# Nanobody variants against Bdellovibrio 8-oxo-dGTP diphosphatase

The target is 8-oxo-dGTP diphosphatase from Bdellovibrio: MTKQPVLVVAAVIQRQEDPEGRILVVRRGPDQSGAGFWEFPGGKVEAGEAPEQALAREITEELALNIRVHDLIGEVDFAYPSKTIRLRVYWASVKGGEDLVLTEHDDFRWQRAEEIDVMSLSAADRPFVEKILNGYGKR

The starting nanobody, numbered sequentially along its chain: EVQLVESGGGLVQPGRSLTLSCAASGFTVEITYMGWYRQAPGKQRELVAAIEFDGTAYADSVKGRFTISRDNAKNSIYLQMNSLRPEDTALYYCAANNEPLPKGLYWGQGTQVTVSS

In silico complex, binder last:
Amino acid sequence: MTKQPVLVVAAVIQRQEDPEGRILVVRRGPDQSGAGFWEFPGGKVEAGEAPEQALAREITEELALNIRVHDLIGEVDFAYPSKTIRLRVYWASVKGGEDLVLTEHDDFRWQRAEEIDVMSLSAADRPFVEKILNGYGKR
Amino acid sequence: EVQLVESGGGLVQPGRSLTLSCAASGFTVEITYMGWYRQAPGKQRELVAAIEFDGTAYADSVKGRFTISRDNAKNSIYLQMNSLRPEDTALYYCAANNEPLPKGLYWGQGTQVTVSS
């Protein structure tokens, strides 16, 4: 039987006022699966939620940020032993005066995309660095 | 049933090396997040090193000294610990997650590493 992928959303968040266009990456905490790896923040889409709605909710819950969700960067399916996830990644923005609050993650970094150490990212997130650098979902 | 069995701990002098092993059963280590954690007496458990596919992550305190690796044929991961220091003394745990999203980890029983003159 073909298993249905779990739909997951993530955001490449930029501050509106940042002329360097730095993006937010967050590090999974020591008690989480994937601990020590960096990621674009996000989470599962729940039943009855639109993907963009789920993304805004997850970012509020995890980081206390109110984002505006913009265009889709891309989508990949990533196979883990127990299930496949379908990861949809969006551009997003936040006003530069809001302070984030880590609730699950243990670190964060505002970083230019060309400075990201791709191998430090969760494996599912890695393909999106090239997409970001190539301007996918341009705005 | 998931099981993780650590081995390779012991008493060593500062500056020496040890290799820890974690043999896994009940899942395939190849594409699962796995990590080494440690807990010294009176301290919180901390991540030491982690591996997921071809990516690795290390605590700052061990970068350049410790190396995590995977042997898919033996369904095992390893922690090569070089230039050991007294502050590396701890109970070392193997941990795994075979789920793609944040959930609890499976833990081994631990293997003691003691670095002492």

All structures and binding outcomes described here are computed predictions, not measurements.

Mutant 1. E52→Y replaces a CDR2 glutamate that lies against target F37 and hydrogen-bonds to the backbone of target A123. The mutant ranks lower than the starting design, which remains the running best. No reliable bound structure emerges, but the aromatic ring may be too bulky for this site.

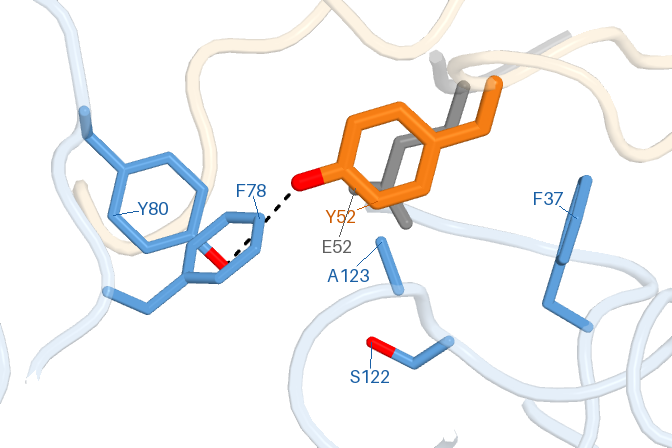
E52→Y near target F37, Y80 and A123, with the old side chain gray, the new one orange and target residues blue. Each close-up shows one of several predicted models, with close polar atoms joined by dashes; the discussion ignores those that don't recur across predictions.

Mutant 2. T56→I alters a CDR2 threonine that only grazes target F37 and M119. Predicted affinity is essentially unchanged, and threonine stays. Isoleucine makes the same faint contacts, so its added hydrophobic surface probably goes unused.

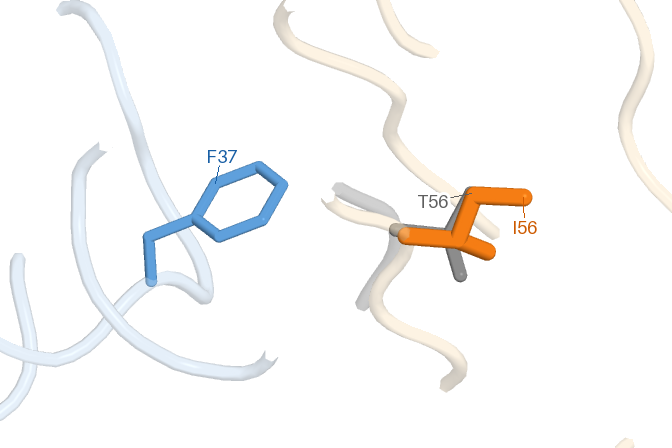
T56→I beside target F37.

Mutant 3. P102→A removes a CDR3 proline in marginal contact with target Q32 and S33. The mutant ranks higher and becomes the running best. Alanine merely brushes S33, while binder E52 and N97 lose hydrogen bonds to the target and binder L105 loosens its contact with S33. These contacts do not explain the gain; removing the proline ring may let the loop settle more comfortably.

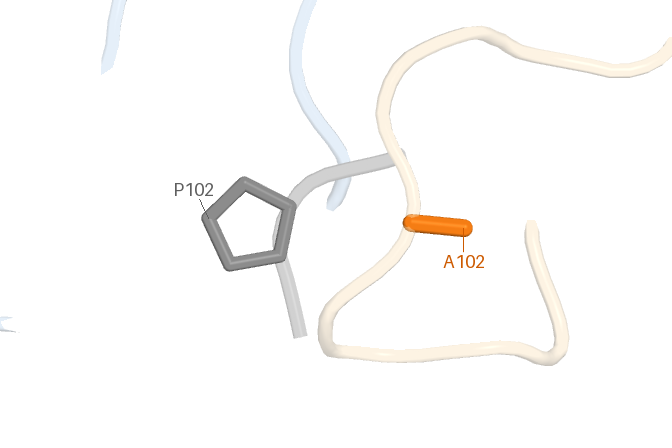
P102→A, with the old binder superimposed on the new pose.

Mutant 4. I31→V, N97→F and L105→S are made together. In CDR1, I31 rests on target P81; in CDR3, N97 rests on target S33 and L105 skims target P30, Q32 and S33. Predicted affinity decreases sharply, and all three are dropped. The complex cannot be modelled with confidence. Crowding of S33 by phenylalanine is plausible, but no single mutation can be blamed.

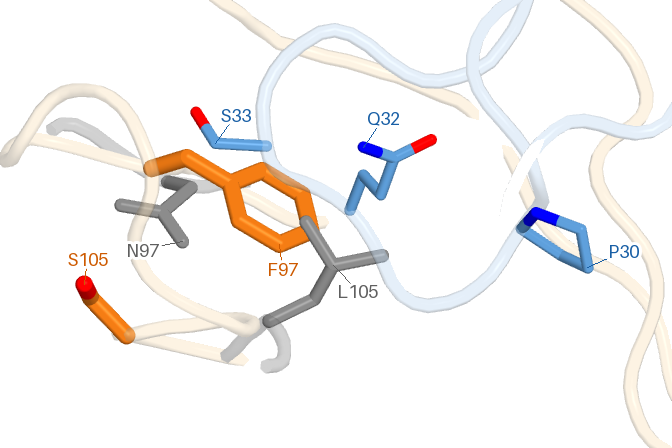
N97→F and L105→S with target P30, Q32 and S33.

Mutant 5. I51→V, E52→Y and A57→L change CDR2, and E99→T changes CDR3. Binder E52 and A57 press against target F37, which I51 hardly reaches, and A57 also meets target G36. Binder E99 hydrogen-bonds to target S82 and forms a salt bridge with target K83. The combination ranks far worse and is discarded. It yields no dependable pose, though it repeats the unfavorable tyrosine and removes the charge that paired with K83, and both may contribute.

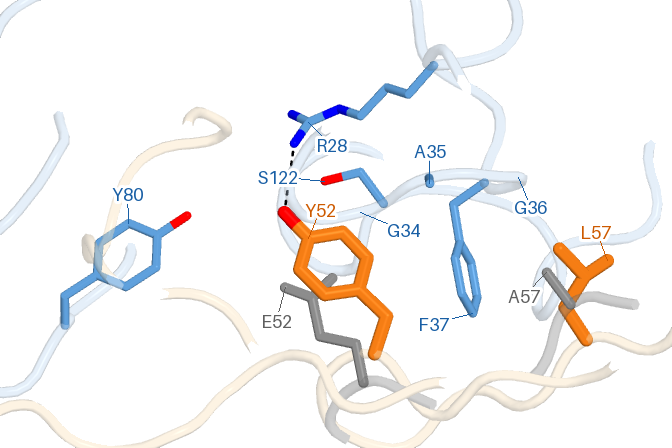
E52→Y and A57→L near target A35, G36, F37 and Y80.

Mutant 6. E99→D shortens the acidic side chain that engages target S82 and K83. This mutation is predicted to boost binding and is carried forward. Aspartate keeps the salt bridge and gives up the hydrogen bond to S82. With one fewer methylene group, it may pair with the lysine at a smaller cost in flexibility.

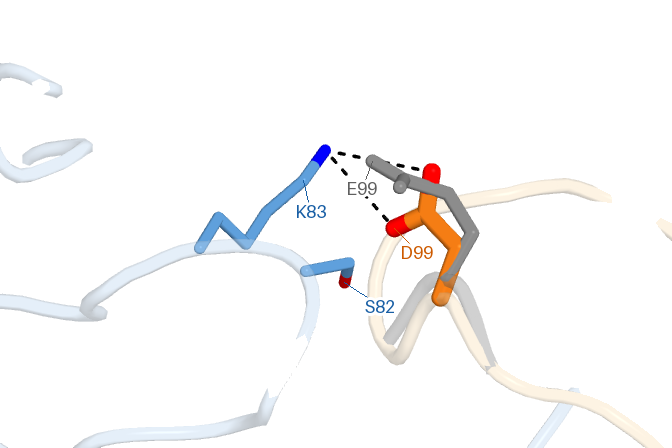
E99→D beside target S82 and K83.

Mutant 7. N97→I substitutes a branched hydrocarbon for the amide resting on target S33. The mutant ranks lower, so asparagine stays. Isoleucine still meets S33, and binder V29 and T32 gain contacts with target S82 and Y80, respectively. The contacts offer no clear cause, although a polar residue may be a better neighbor for the serine.

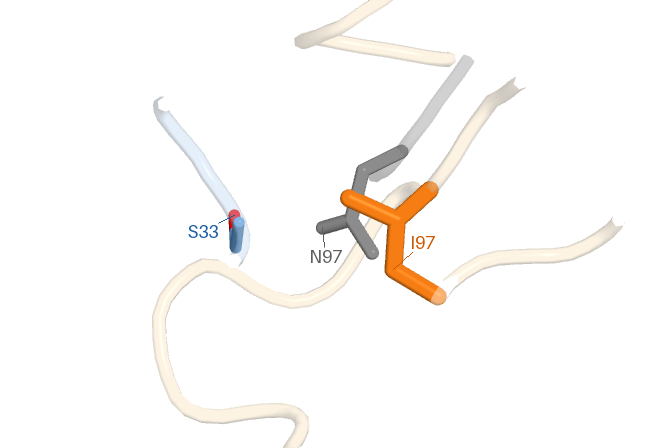
N97→I beside target S33.

Mutant 8. E30→S, E52→D and G104→S span all three CDRs. Binder E30 contacts target P81, E52 contacts target F37, and G104 shares a backbone hydrogen bond with target D31. Predicted affinity increases, making this the running best. Binder S30 has no steady partner, D52 stays against F37, and S104 touches the target only lightly. Elsewhere, binder P100 bonds through its backbone to target R28, A102 pairs backbones with target S33, and K103 forms a salt bridge with target E104, while L101 leaves target V6. A better-seated CDR3 may explain the gain, which belongs to the mutations as a group.

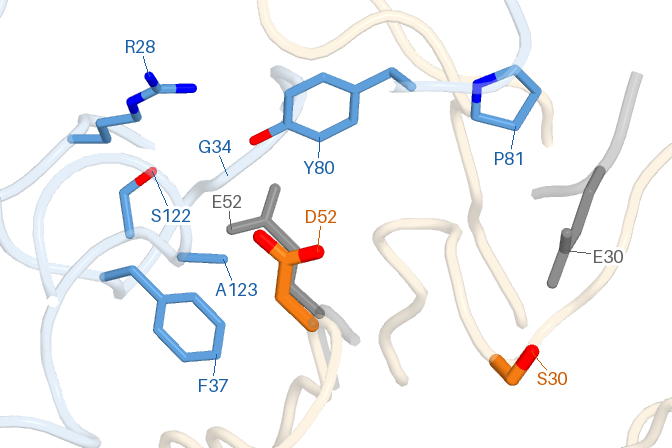
E52→D and E30→S near target F37, Y80, P81 and A123.

Mutant 9. L101→Y, S104→R and L105→N all fall in CDR3. Binder L101 lies against the target strand residues K44 and I85, S104 skirts target D31 to S33, and L105 leans on D31 and Q32. The set is predicted to destabilize the complex greatly and is not kept. Tyrosine contacts target V8 and I85, arginine finds no lasting partner, and asparagine only brushes S33. Despite new contacts from binder D52 and N97, binder N98 and A102 lose backbone hydrogen bonds and P100 leaves target I85. Together, the mutations probably disturb the fit of the loop.

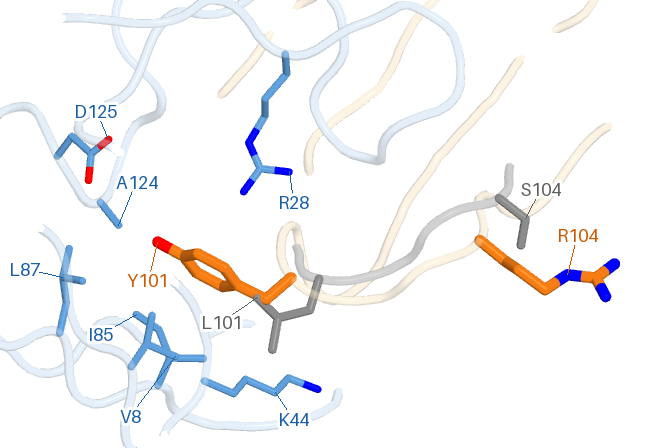
L101→Y and S104→R with target V8, R28, K44 and I85.

Mutant 10. N98→E adds a charge at a CDR3 position that touches target P81 and hydrogen-bonds through its backbone to target S82. The ranking is about the same, and the running best stands. Glutamate loses the P81 contact but keeps the hydrogen bond, suggesting that the main chain matters most here.

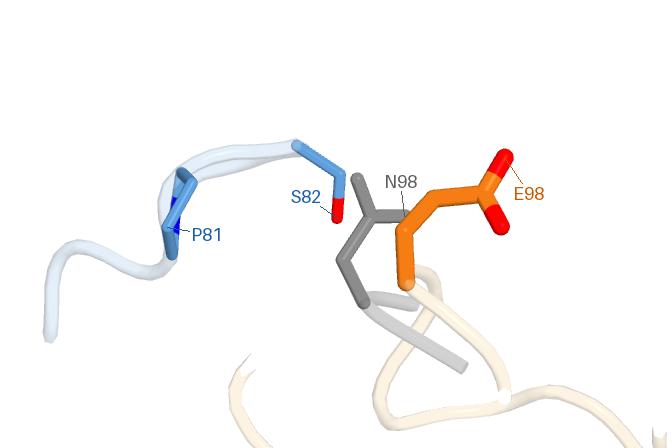
N98→E beside target P81 and S82.

Mutant 11. I31→G, Y33→W, D52→E and N98→E are combined. Binder I31 and N98 touch target P81, N98 also bonds to target S82, and D52 meets target F37. In CDR1, Y33 covers target S33, G34, A35 and F37 and hydrogen-bonds to the A35 backbone. The mutant ranks better, and all four mutations are carried forward. Tryptophan preserves the tyrosine's contacts, glycine nearly loses touch with the target, E52 bonds to the backbone of target A123, and E98 both bonds to and rests on S82. Binder L47, N97 and L101 gain interactions with target A35, S33 and V8, respectively. The broader ring may cover the target's glycine-rich loop better, but its contribution is not isolated.

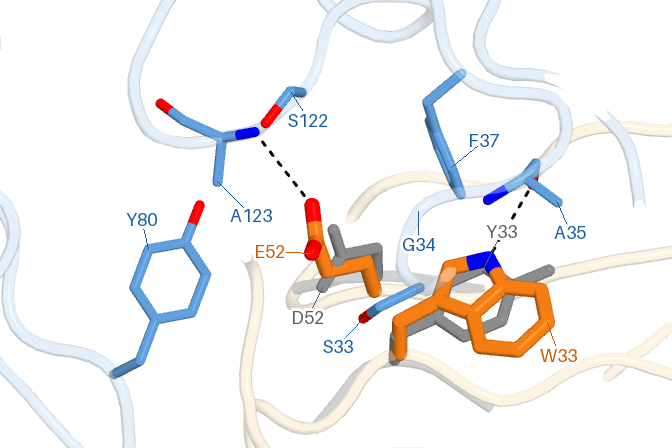
Y33→W and D52→E with target S33, G34, A35, F37 and A123.

Mutant 12. E52→A trims the glutamate that contacts target F37 and bonds to target A123. Predicted affinity holds roughly steady, and glutamate is retained. Alanine still meets F37 without the hydrogen bond, so that bond seems to add little. Since alanine is tolerated and tyrosine is not, size probably matters more than charge here.

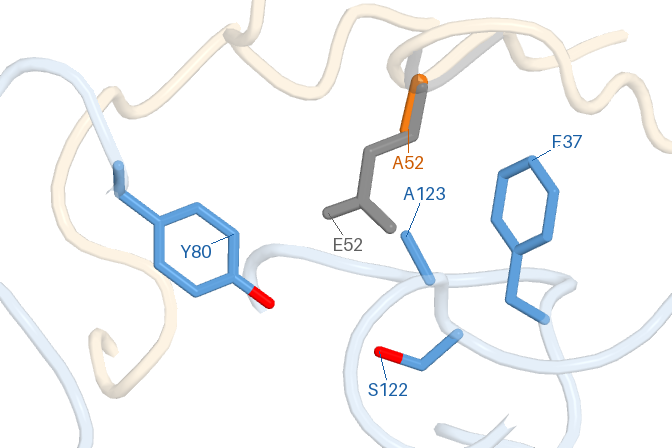
E52→A near target F37, Y80, S122 and A123.

Mutant 13. I51→L accompanies P100→W, L101→D and S104→E. Binder P100 sits against target Y80, K83 and I85 and bonds to target R28, while L101 contacts target V8, K44 and I85. Binder I51 and S104 are peripheral. The set is predicted to diminish binding and is dropped. Tryptophan reaches V8, K44, Y80 and I85, and its backbone bonds to target S33 in place of R28. Aspartate forms salt bridges with K44 and K83, and the other two positions remain peripheral. Binder W33 and Y37 lose packing against target S33 and P30, respectively. The new ion pairs may not repay the cost of desolvating a charge and losing the leucine's hydrophobic contacts.

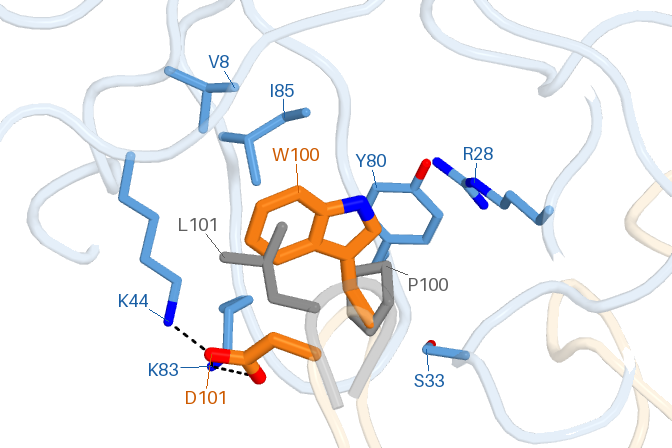
P100→W and L101→D among target V8, K44, Y80, K83 and I85.

Mutant 14. A57→V, E98→D and L105→I are conservative mutations. Binder A57 contacts target G36 and F37, E98 contacts target S82, and L105 contacts target D31 and Q32. The mutant ranks about level with the running best and does not replace it. Valine additionally reaches target S120, aspartate keeps only the backbone bond to S82, and isoleucine takes over the leucine's contacts. The interface appears largely preserved.

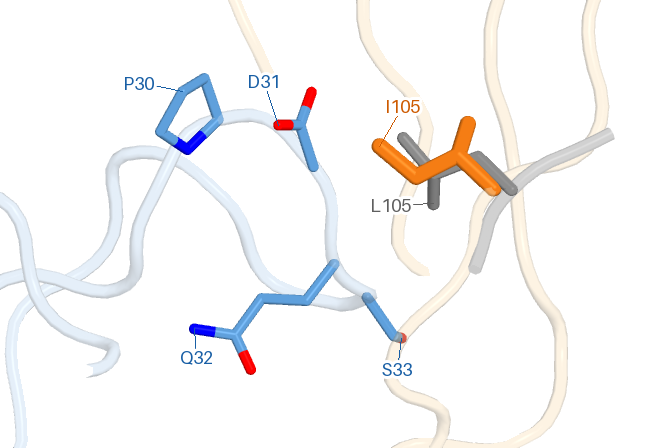
L105→I with target P30, D31, Q32 and S33.

Mutant 15. D99→T neutralizes the residue that pairs with target K83 and bonds through its backbone to target S33. Predicted affinity decreases, and aspartate stays. Threonine touches K83 but cannot form a salt bridge. Although binder T32 and N97 gain contacts, N97 and E98 lose their backbone hydrogen bonds. The charge pair, available to both glutamate and aspartate, probably helps hold this stretch of CDR3 in place.

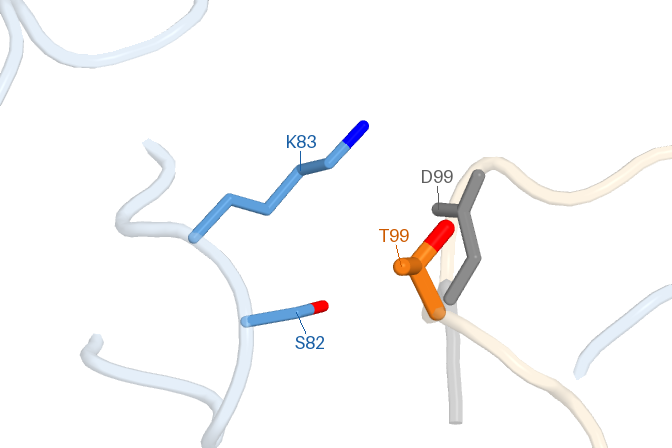
D99→T beside target S82 and K83.

The best design overall is mutant 11, which ranks far higher than the start and has a confidently predicted interface. It carries E30→S, I31→G, Y33→W, N98→E, E99→D, P102→A and G104→S, with position 52 back at glutamate.

Its sequence is: EVQLVESGGGLVQPGRSLTLSCAASGFTVSGTWMGWYRQAPGKQRELVAAIEFDGTAYADSVKGRFTISRDNAKNSIYLQMNSLRPEDTALYYCAANEDPLAKSLYWGQGTQVTVSS

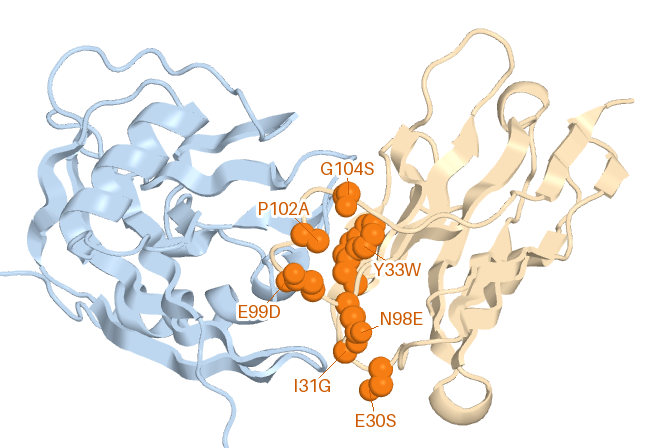
The final complex, with the target pale blue, the binder pale orange and side chains that differ from the start as orange spheres.

Against this target, the predictions favor a CDR3 held by backbone hydrogen bonds to target R28, S33 and S82. The clearest preferences, each isolated by a single mutation, are an acid at binder position 99 facing target K83, ideally aspartate; alanine over proline at 102; and asparagine over isoleucine at 97. Combined mutations suggest keeping binder P100 and L101 against the target's strands and an aliphatic residue at 105. Binder K103 adds a modelled salt bridge to target E104.

Outside CDR3, the favored design places an aromatic residue at 33 over the target loop from S33 to F37, with framework Y37 and L47 alongside and binder F53 against target F78, Y80 and A123. Binder positions 56 and 98 tolerate the substitutions tried, and 52 accepts a small or acidic residue. The predictions disfavor tyrosine at 52, loss of the charge at 99, and combinations that replace the CDR3 leucines with polar or charged residues.